# Designing an antibody Fv against an AsnC/Lrp protein

Our target is the transcription regulator AsnC/Lrp ligand binding domain-containing protein from Nitrososphaerota.

Target sequence: MGWKLPYVMINCEMGSESSVIDKLKPIECVKEVTGVFGNYDVLVKIQSAKVDEIKHTITTRIRSLDKIRCTTTLICSN

Starting Fv, with heavy (H:) and light (L:) chains each numbered sequentially: VH: QVQLQESGPGLVKPSETLSLTCTVSGFSVISWDGHWVRQAPGKGLEWLGVIQKYGRTNYNTPFTSRLTISVDTSKNQFSLKLSSVTAADTAVYYCARMKQNALDHWGQGTLVTVSS VL: EIVLTQSPDFQSVTPKEKVTITCRASQSVIFELHWYQQKPDQSPKLLIKHADELVSGIPSRFSGSGSGTDFTLTINSLEAEDAATYYCQQTQELPFTFGQGTKLEIK

Predicted starting complex, target first:
Amino acid sequence: MGWKLPYVMINCEMGSESSVIDKLKPIECVKEVTGVFGNYDVLVKIQSAKVDEIKHTITTRIRSLDKIRCTTTLICSN
Amino acid sequence: QVQLQESGPGLVKPSETLSLTCTVSGFSVISWDGHWVRQAPGKGLEWLGVIQKYGRTNYNTPFTSRLTISVDTSKNQFSLKLSSVTAADTAVYYCARMKQNALDHWGQGTLVTVSS
Amino acid sequence: EIVLTQSPDFQSVTPKEKVTITCRASQSVIFELHWYQQKPDQSPKLLIKHADELVSGIPSRFSGSGSGTDFTLTINSLEAEDAATYYCQQTQELPFTFGQGTKLEIK
């Protein structure tokens, strides 16, 4: 199963959104990082041809960042 | 060192409100989402709900009308209230912390019996 | 709501044997599937997160695999201390849900 253009929706600690965004931008495979309003604080676009690299980026490189409370991954259908 | 501890009455009468408190140490309730899970005797685990930042809550569907989860940041505690209890609510109640989308630390659990 | 169905419900196993427990989700949970061990009169303990990531301090005889809807917990060489009930949990979508549990006993 291939994952195309996954998006990660991120909830942060209150007041940490800027700091989290700055730490997300240099992560390999992270193509866009955008602050958002609503149930989530930050939206991240990941690009990689490999499912294992996408999962590793999310679980190890993103979620290990201080001040991230939780994330939700969306896989685009097309 | 992360620790969670449930406290509250172990016996509640039918139709009354079950009230429990989770006291946490080693992390702040403002930094991680607080979860409640219960387990009826001899049965499996049942997720009850979560309190997130800004007081946002999400409850499992059967409990949306009876369950309230709240937080007291000054005491580093979060709490559960379940109204209109019946014998079906007899269970061990756990509080837990979610980190990296998994429940990595749990309280020891407290048995609440609903009985006349 | 995502239903998780574990198989088997119960298994009696001989020490040193390989044990496999499955968890099937009613819709894709991608990799947000976690495994917990619960011994009698104890709180659940996280074993495996994100389908296949062993938690620090958990013996290497435990492993997990799968993605999407089909997941497996494996104990490569069962030890007596592994007698417990095992639960899968999904956190892809609220409400979060657990499987019904798999009880392992030692022959």

Every structure and binding effect we discuss is computed, and none is measured.

## The heavy-chain loops and their light-chain partners

We begin with H:Ser31Arg, which ranks about level with the starting Fv. Serine hydrogen-bonds to target Glu13, while arginine forms salt bridges with both Glu13 and Asp66. A backbone hydrogen bond to target Arg69 also shifts from H:Trp32 to the new residue. The added charge pairs bring no clear advantage, so the starting Fv remains our working design.

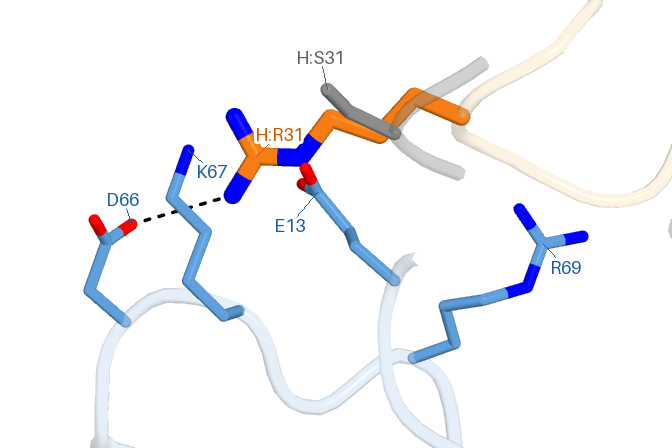
H:Ser31Arg beside target Glu13, Asp66, Lys67 and Arg69, with the old side chain gray, the new one orange and target residues blue. In every panel, a dashed line is a polar contact in that particular model; the text counts only contacts that most of the models share.

Now take H:Ser31His + L:Ile30His. The predicted effect is strongly negative, and the mutant cannot be placed reliably on the target. L:Ile30 ordinarily rests against target Trp3, Thr73 and Ile75. A polar ring may suit that largely nonpolar patch poorly, but we cannot separate this from replacing the serine.

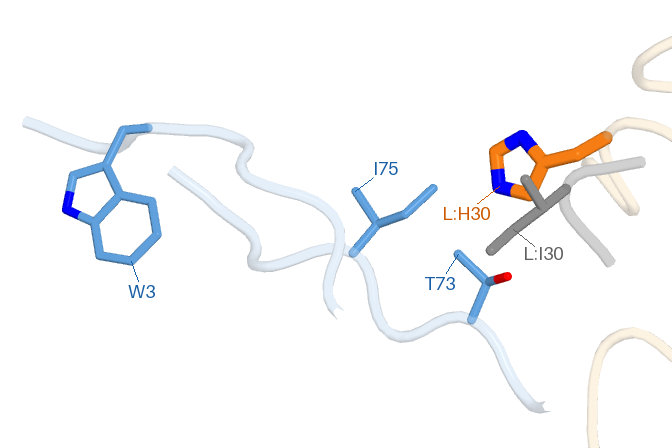
L:Ile30His with target Trp3, Thr73 and Ile75.

H:Asp33Gln + H:Tyr54Arg + H:Asn101Thr + L:Ala51Tyr ranks far lower, with no dependable model of the complex. Consider what is at stake on the target: H:Asp33 pairs with Arg69, H:Tyr54 covers Met14, and H:Asn101 meets Arg63 and the Thr71 backbone. L:Ala51 only grazes Lys55. Any of the substitutions could be responsible.

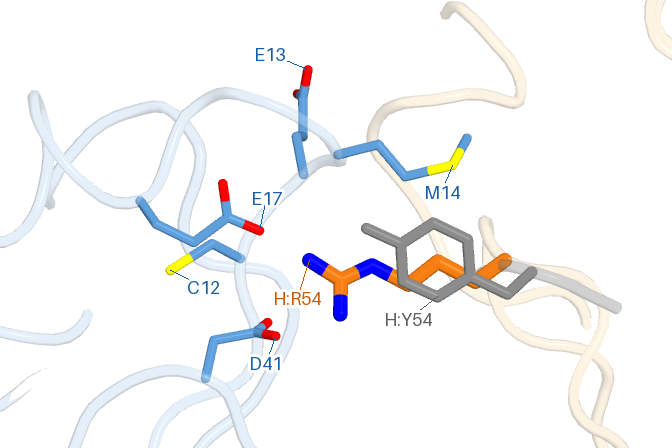
H:Tyr54Arg, laid onto the earlier design's pose, near target Met14, Glu17 and Asp41.

With H:Gln52Lys, the ranking hardly moves. Both side chains merely brush target Arg69, which may be why the charge matters little. Nearby, H:Arg56 trades its packing against target Asn39 for a hydrogen bond to the Gly38 backbone. We stay with glutamine.

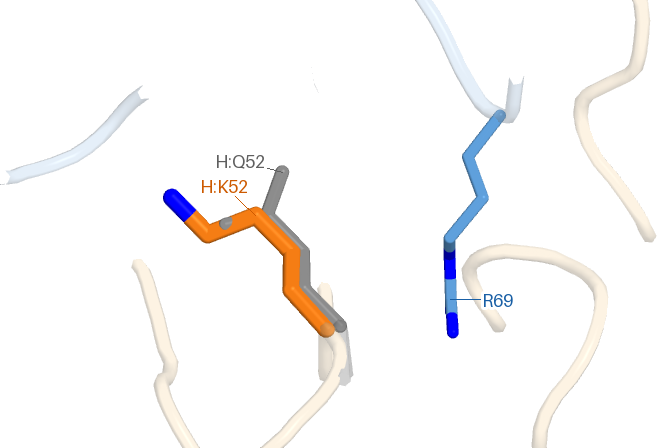
H:Gln52Lys next to target Arg69.

## Around target Arg63 and Arg69

Next comes L:Glu32Asp, which is expected to be a much stronger binder and becomes the working design. Both acids form a salt bridge with target Arg63, so the contacts alone do not explain the gain. Aspartate is one methylene shorter, and perhaps holds its charge in place with less flexibility to lose.

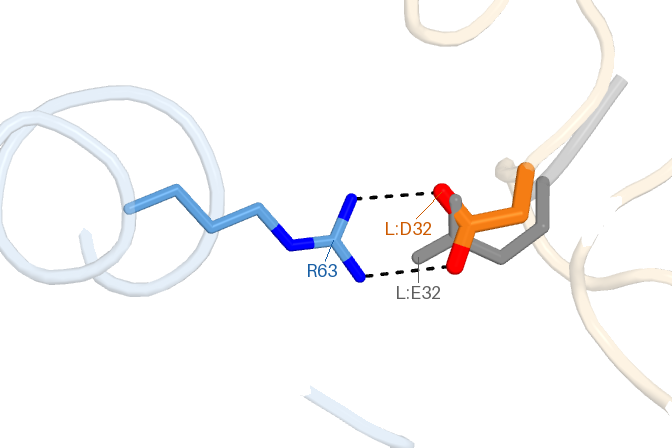
L:Glu32Asp next to target Arg63.

On that background, H:Ile30Phe + H:Asp33Asn + H:Tyr54Lys + L:Asp32Asn has a large negative predicted effect. Its placement is too uncertain to give us new contacts, but the acids facing target Arg69 and Arg63 have both become neutral amides. That is a plausible cause, though the mutant also replaces the tyrosine on Met14 and enlarges H:Ile30, whose backbone bonds to Arg69.

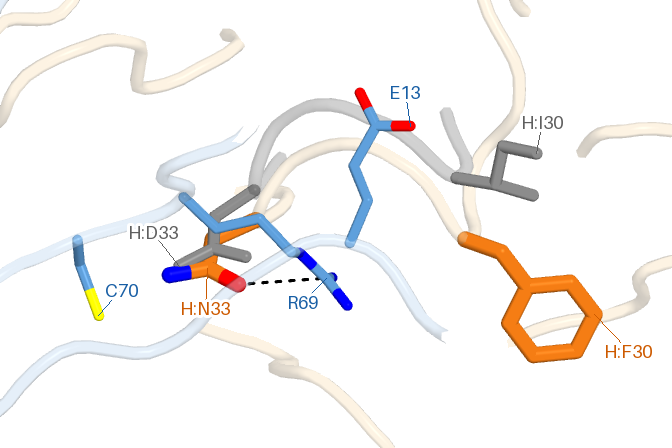
H:Asp33Asn + H:Ile30Phe with target Glu13, Arg69 and Cys70.

What about H:Ser31Ala + H:Lys53Leu + H:Asn101Thr + L:Ile30His? It ranks far below the working design and yields no trustworthy structure. H:Lys53 bridges to target Glu17 and Asp41 here and hydrogen-bonds to the Cys12 backbone, which a leucine side chain cannot do. However, H:Asn101Thr and L:Ile30His have each appeared in a low-ranking mutant already, so the blame may be shared.

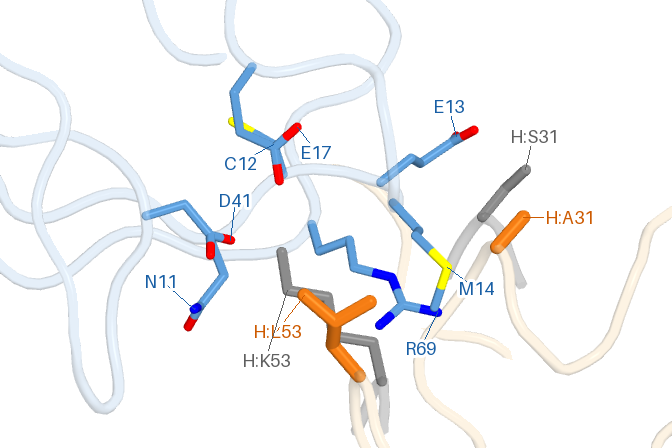
H:Lys53Leu + H:Ser31Ala among target Cys12, Glu13, Glu17, Asp41 and Arg69.

H:Trp32Val + H:Tyr54Ala + L:Asp52Trp + L:Glu53Gln is expected to be a much weaker binder. Valine keeps the backbone bond to target Arg69 but loses the packing, alanine no longer reaches Met14, and the salt bridge to Lys55 disappears. Other polar links to target Glu13, Glu17 and Lys55 go too, while L:53 still only skims Thr59. The losses probably add up.

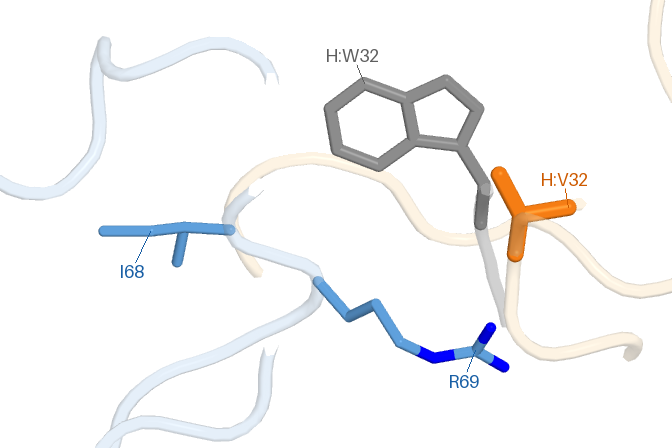
H:Trp32Val beside target Ile68 and Arg69.

For H:Trp32Tyr + H:Leu103Phe, the predicted effect is positive, and we carry both forward. Tyrosine preserves the backbone bond to target Arg69 without tryptophan's packing, and neither residue at H:103 has a lasting contact with the target. The contacts offer no explanation, and we cannot tell which substitution helps.

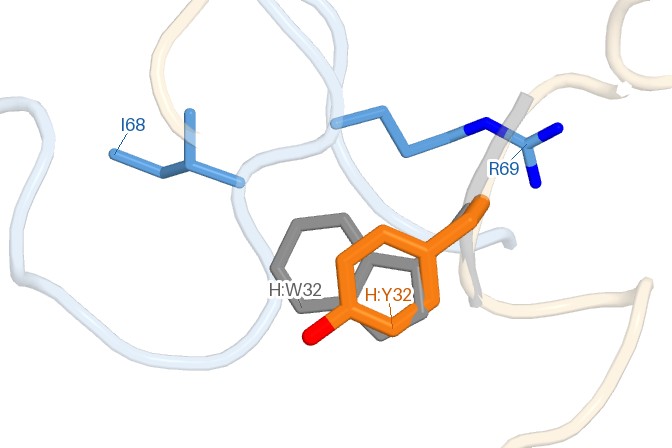
H:Trp32Tyr beside target Ile68 and Arg69.

Then H:Tyr32Arg + H:Met98Gln + H:Phe103Leu + L:Leu94Asn comes out roughly even, leaving the working design unchanged. Arginine exchanges the bond to target Arg69 for a salt bridge with Asp66 and hydrogen bonds to the Asp66 and Ile68 backbones. The other substituted positions have little or no target contact. Elsewhere, packing grows at target Cys70 and Arg63 but is lost between L:Phe31 and Trp3, so gains and losses may cancel.

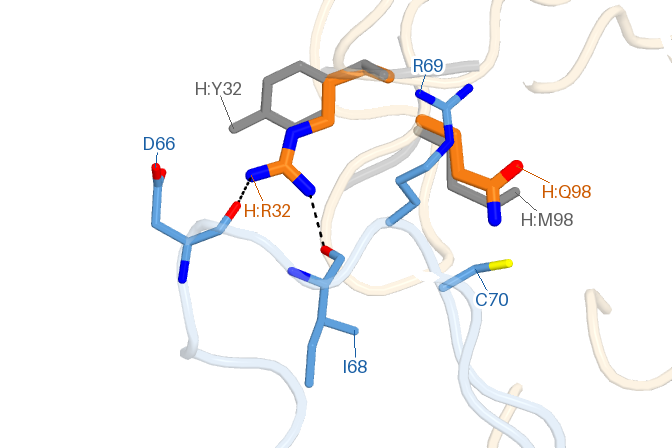
H:Tyr32Arg + H:Met98Gln with target Asp66, Ile68, Arg69 and Cys70.

## CDR-L1 and the heavy-chain loops

Turn to L:Phe31Gln. This single substitution ranks far lower, with no reliable bound arrangement. Phenylalanine lies against target Trp3, Lys55, Ile58 and Thr59. A flexible, polar amide is presumably a poor replacement for a ring covering so much nonpolar surface.

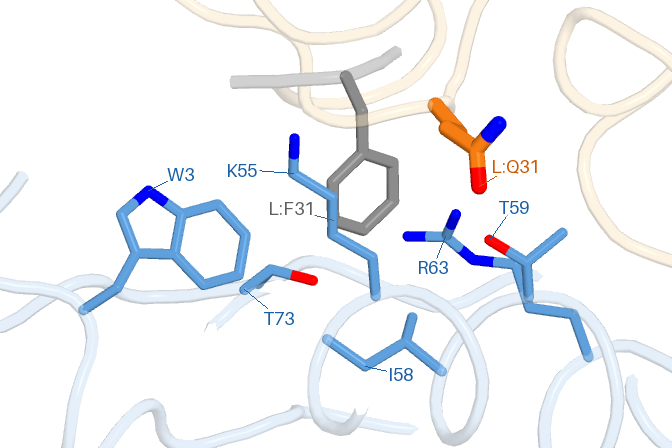
L:Phe31Gln among target Trp3, Lys55, Ile58 and Thr59.

The predicted effect of H:Ser31Arg + H:Lys53Tyr + H:Tyr54Lys + L:Phe31Tyr is sharply negative. Yet contacts are plentiful: H:Arg31 pairs with target Asp66, H:Tyr53 lies against Glu13, Met14 and Arg69, and H:Lys54 takes over the Asp41 salt bridge. L:Tyr31 retains the ring's packing and adds a hydrogen bond to Thr73. The cost might lie in burying that hydroxyl, or in losing H:Lys53 and its bond to the Cys12 backbone.

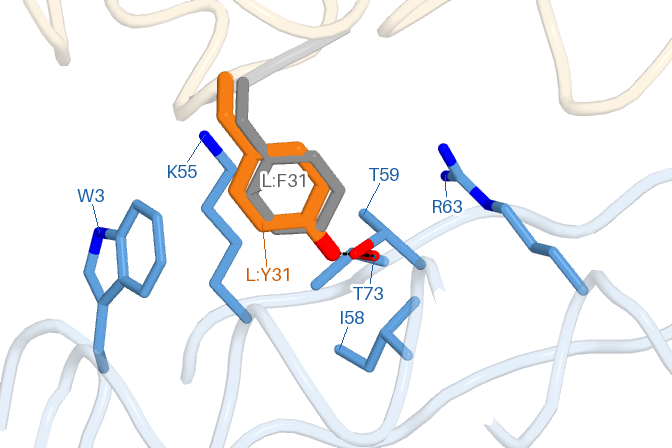
L:Phe31Tyr with target Trp3, Lys55, Ile58, Thr59 and Thr73.

H:Gln52Met + H:Met98Gln + H:Lys99Arg + L:Asp32Glu is expected to be a weaker binder. The substituted heavy-chain positions scarcely meet the target, although H:Arg56 loses its packing against Asn39. Glutamate still pairs with target Arg63, but it reverses a substitution that helped by itself, making it the likeliest cause.

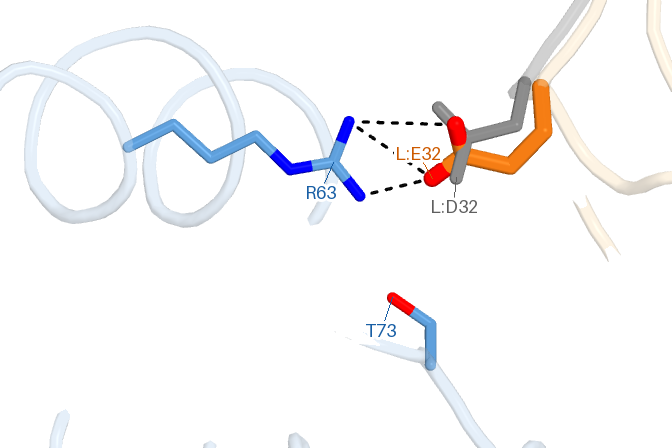
L:Asp32Glu near target Arg63 and Thr73.

Now consider H:Ser31Arg + H:Gly34Leu + H:Gln52Lys + H:Gly55Asp. It ranks higher, and all four enter the working design. Arginine bridges target Glu13 and Asp66, despite the nearby positive charge of Lys67. H:Met98 and H:Asn101 settle against target Cys70, while H:Arg56 loses its Asn39 packing.

Remember that the arginine and lysine each made little difference alone, on the starting Fv. Lysine still only brushes Arg69, and neither glycine replacement steadily touches the target. They might shape the loops, but the credit belongs to the combination.

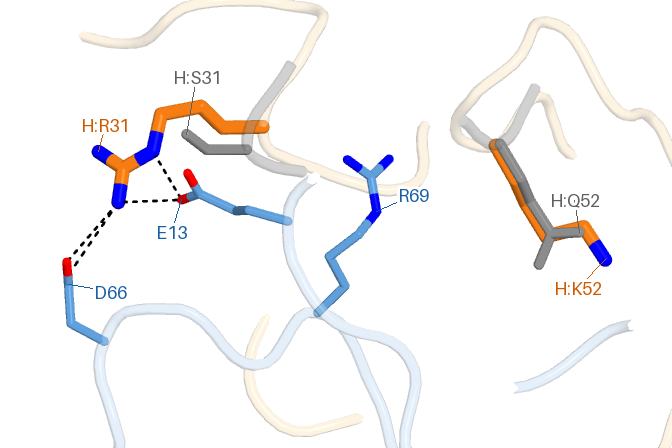
H:Ser31Arg + H:Gln52Lys with target Glu13, Asp66 and Arg69.

## The target helix at Lys55 and Thr59

L:His50Tyr ranks far lower. Tyrosine keeps the backbone bond to target Lys55 and the contact with Thr59, but only leans against Arg63, where histidine makes a hydrogen bond. This suggests that the smaller ring puts an acceptor just where the arginine can use it.

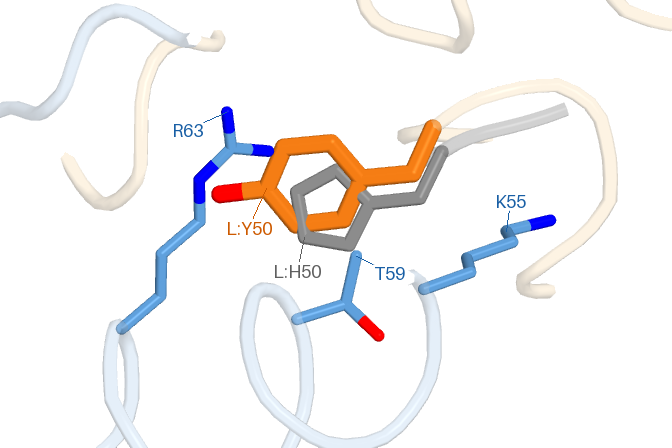
L:His50Tyr beside target Lys55, Thr59 and Arg63.

With L:Phe31Trp, we get a mutant expected to be a much weaker binder. Tryptophan touches all of phenylalanine's partners and reaches target Ile54 as well, while H:Asn101 loses its packing against Cys70. The larger ring may disturb how the Fv sits, so extra local contact need not help the whole interface.

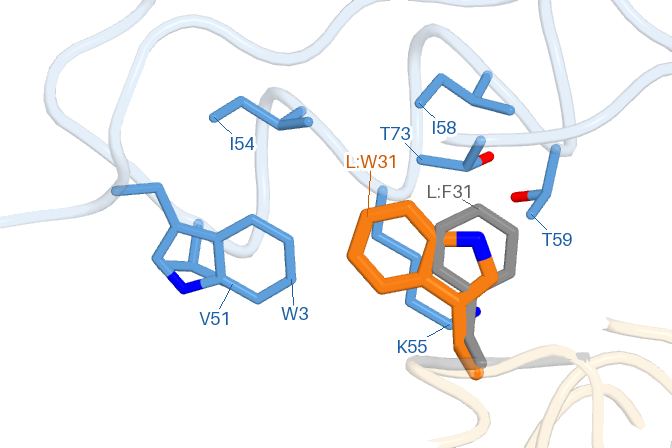
L:Phe31Trp among target Trp3, Ile54, Lys55, Ile58 and Thr59.

For L:Glu53Asp, the predicted effect is about neutral, and glutamate stays. Either acid makes only glancing contact with target Thr59. Compare the same shortening at L:32: here there is no salt bridge, which may be why length matters so little.

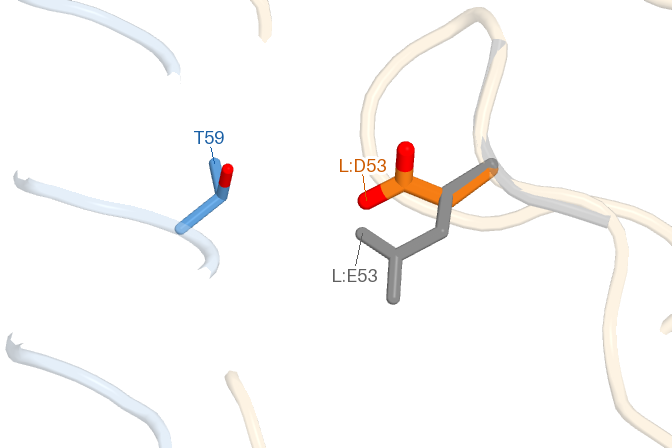
L:Glu53Asp next to target Thr59.

## CDR-H1 at target Glu13 and Asp66

H:Ile30Thr + H:Arg31Ser + H:Lys52Glu + L:Asp32Glu ranks lower than the working design. The backbone bond from H:30 to target Arg69 and the salt bridge to Arg63 survive, and H:52 stays peripheral. But serine gives up the bridges to Glu13 and Asp66, and the packing on Cys70 is lost. Both changes could contribute, along with the longer acid at L:32.

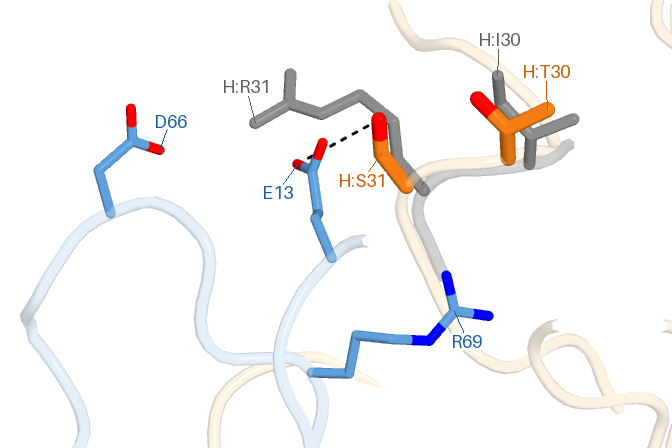
H:Arg31Ser + H:Ile30Thr with target Glu13, Asp66 and Arg69.

## The whole interface

The best design carries H:Ser31Arg + H:Trp32Tyr + H:Gly34Leu + H:Gln52Lys + H:Gly55Asp + H:Leu103Phe + L:Glu32Asp. It ranks far higher than the starting Fv, and its interface is modelled with confidence.

Final sequence: VH: QVQLQESGPGLVKPSETLSLTCTVSGFSVIRYDLHWVRQAPGKGLEWLGVIKKYDRTNYNTPFTSRLTISVDTSKNQFSLKLSSVTAADTAVYYCARMKQNAFDHWGQGTLVTVSS VL: EIVLTQSPDFQSVTPKEKVTITCRASQSVIFDLHWYQQKPDQSPKLLIKHADELVSGIPSRFSGSGSGTDFTLTINSLEAEDAATYYCQQTQELPFTFGQGTKLEIK

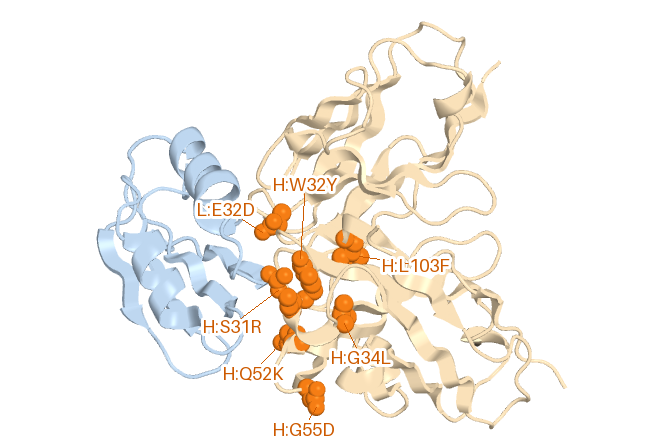
The final complex, with the target pale blue, the binder pale orange and side chains that differ from the start as orange spheres.

So what does this target want? The clearest evidence is on the light chain, where the predictions favor a precise fit. They prefer the short acid L:Asp32 and the hydrogen-bonding L:His50 at target Arg63, and the nonpolar ring of L:Phe31 between target Trp3 and the helix. Glutamate at L:32, tyrosine at L:50, and glutamine or tryptophan at L:31 each rank far lower.

On the heavy chain, the predictions favor complementary charges: H:Asp33 at target Arg69, H:Lys53 at Asp41, and H:Arg31 between Glu13 and Asp66, though that arginine brings no gain alone. The favored designs also keep aromatic H:Tyr54 against target Met14 and the amide H:Asn101 at the Thr71 backbone. These preferences come from combined substitutions, so they are less certain.

The predictions tolerate some change at the margins, such as H:52 and L:53. They argue against combinations that strip away the central charge pairs, and against enlarging a well-fitted ring simply to make more contact.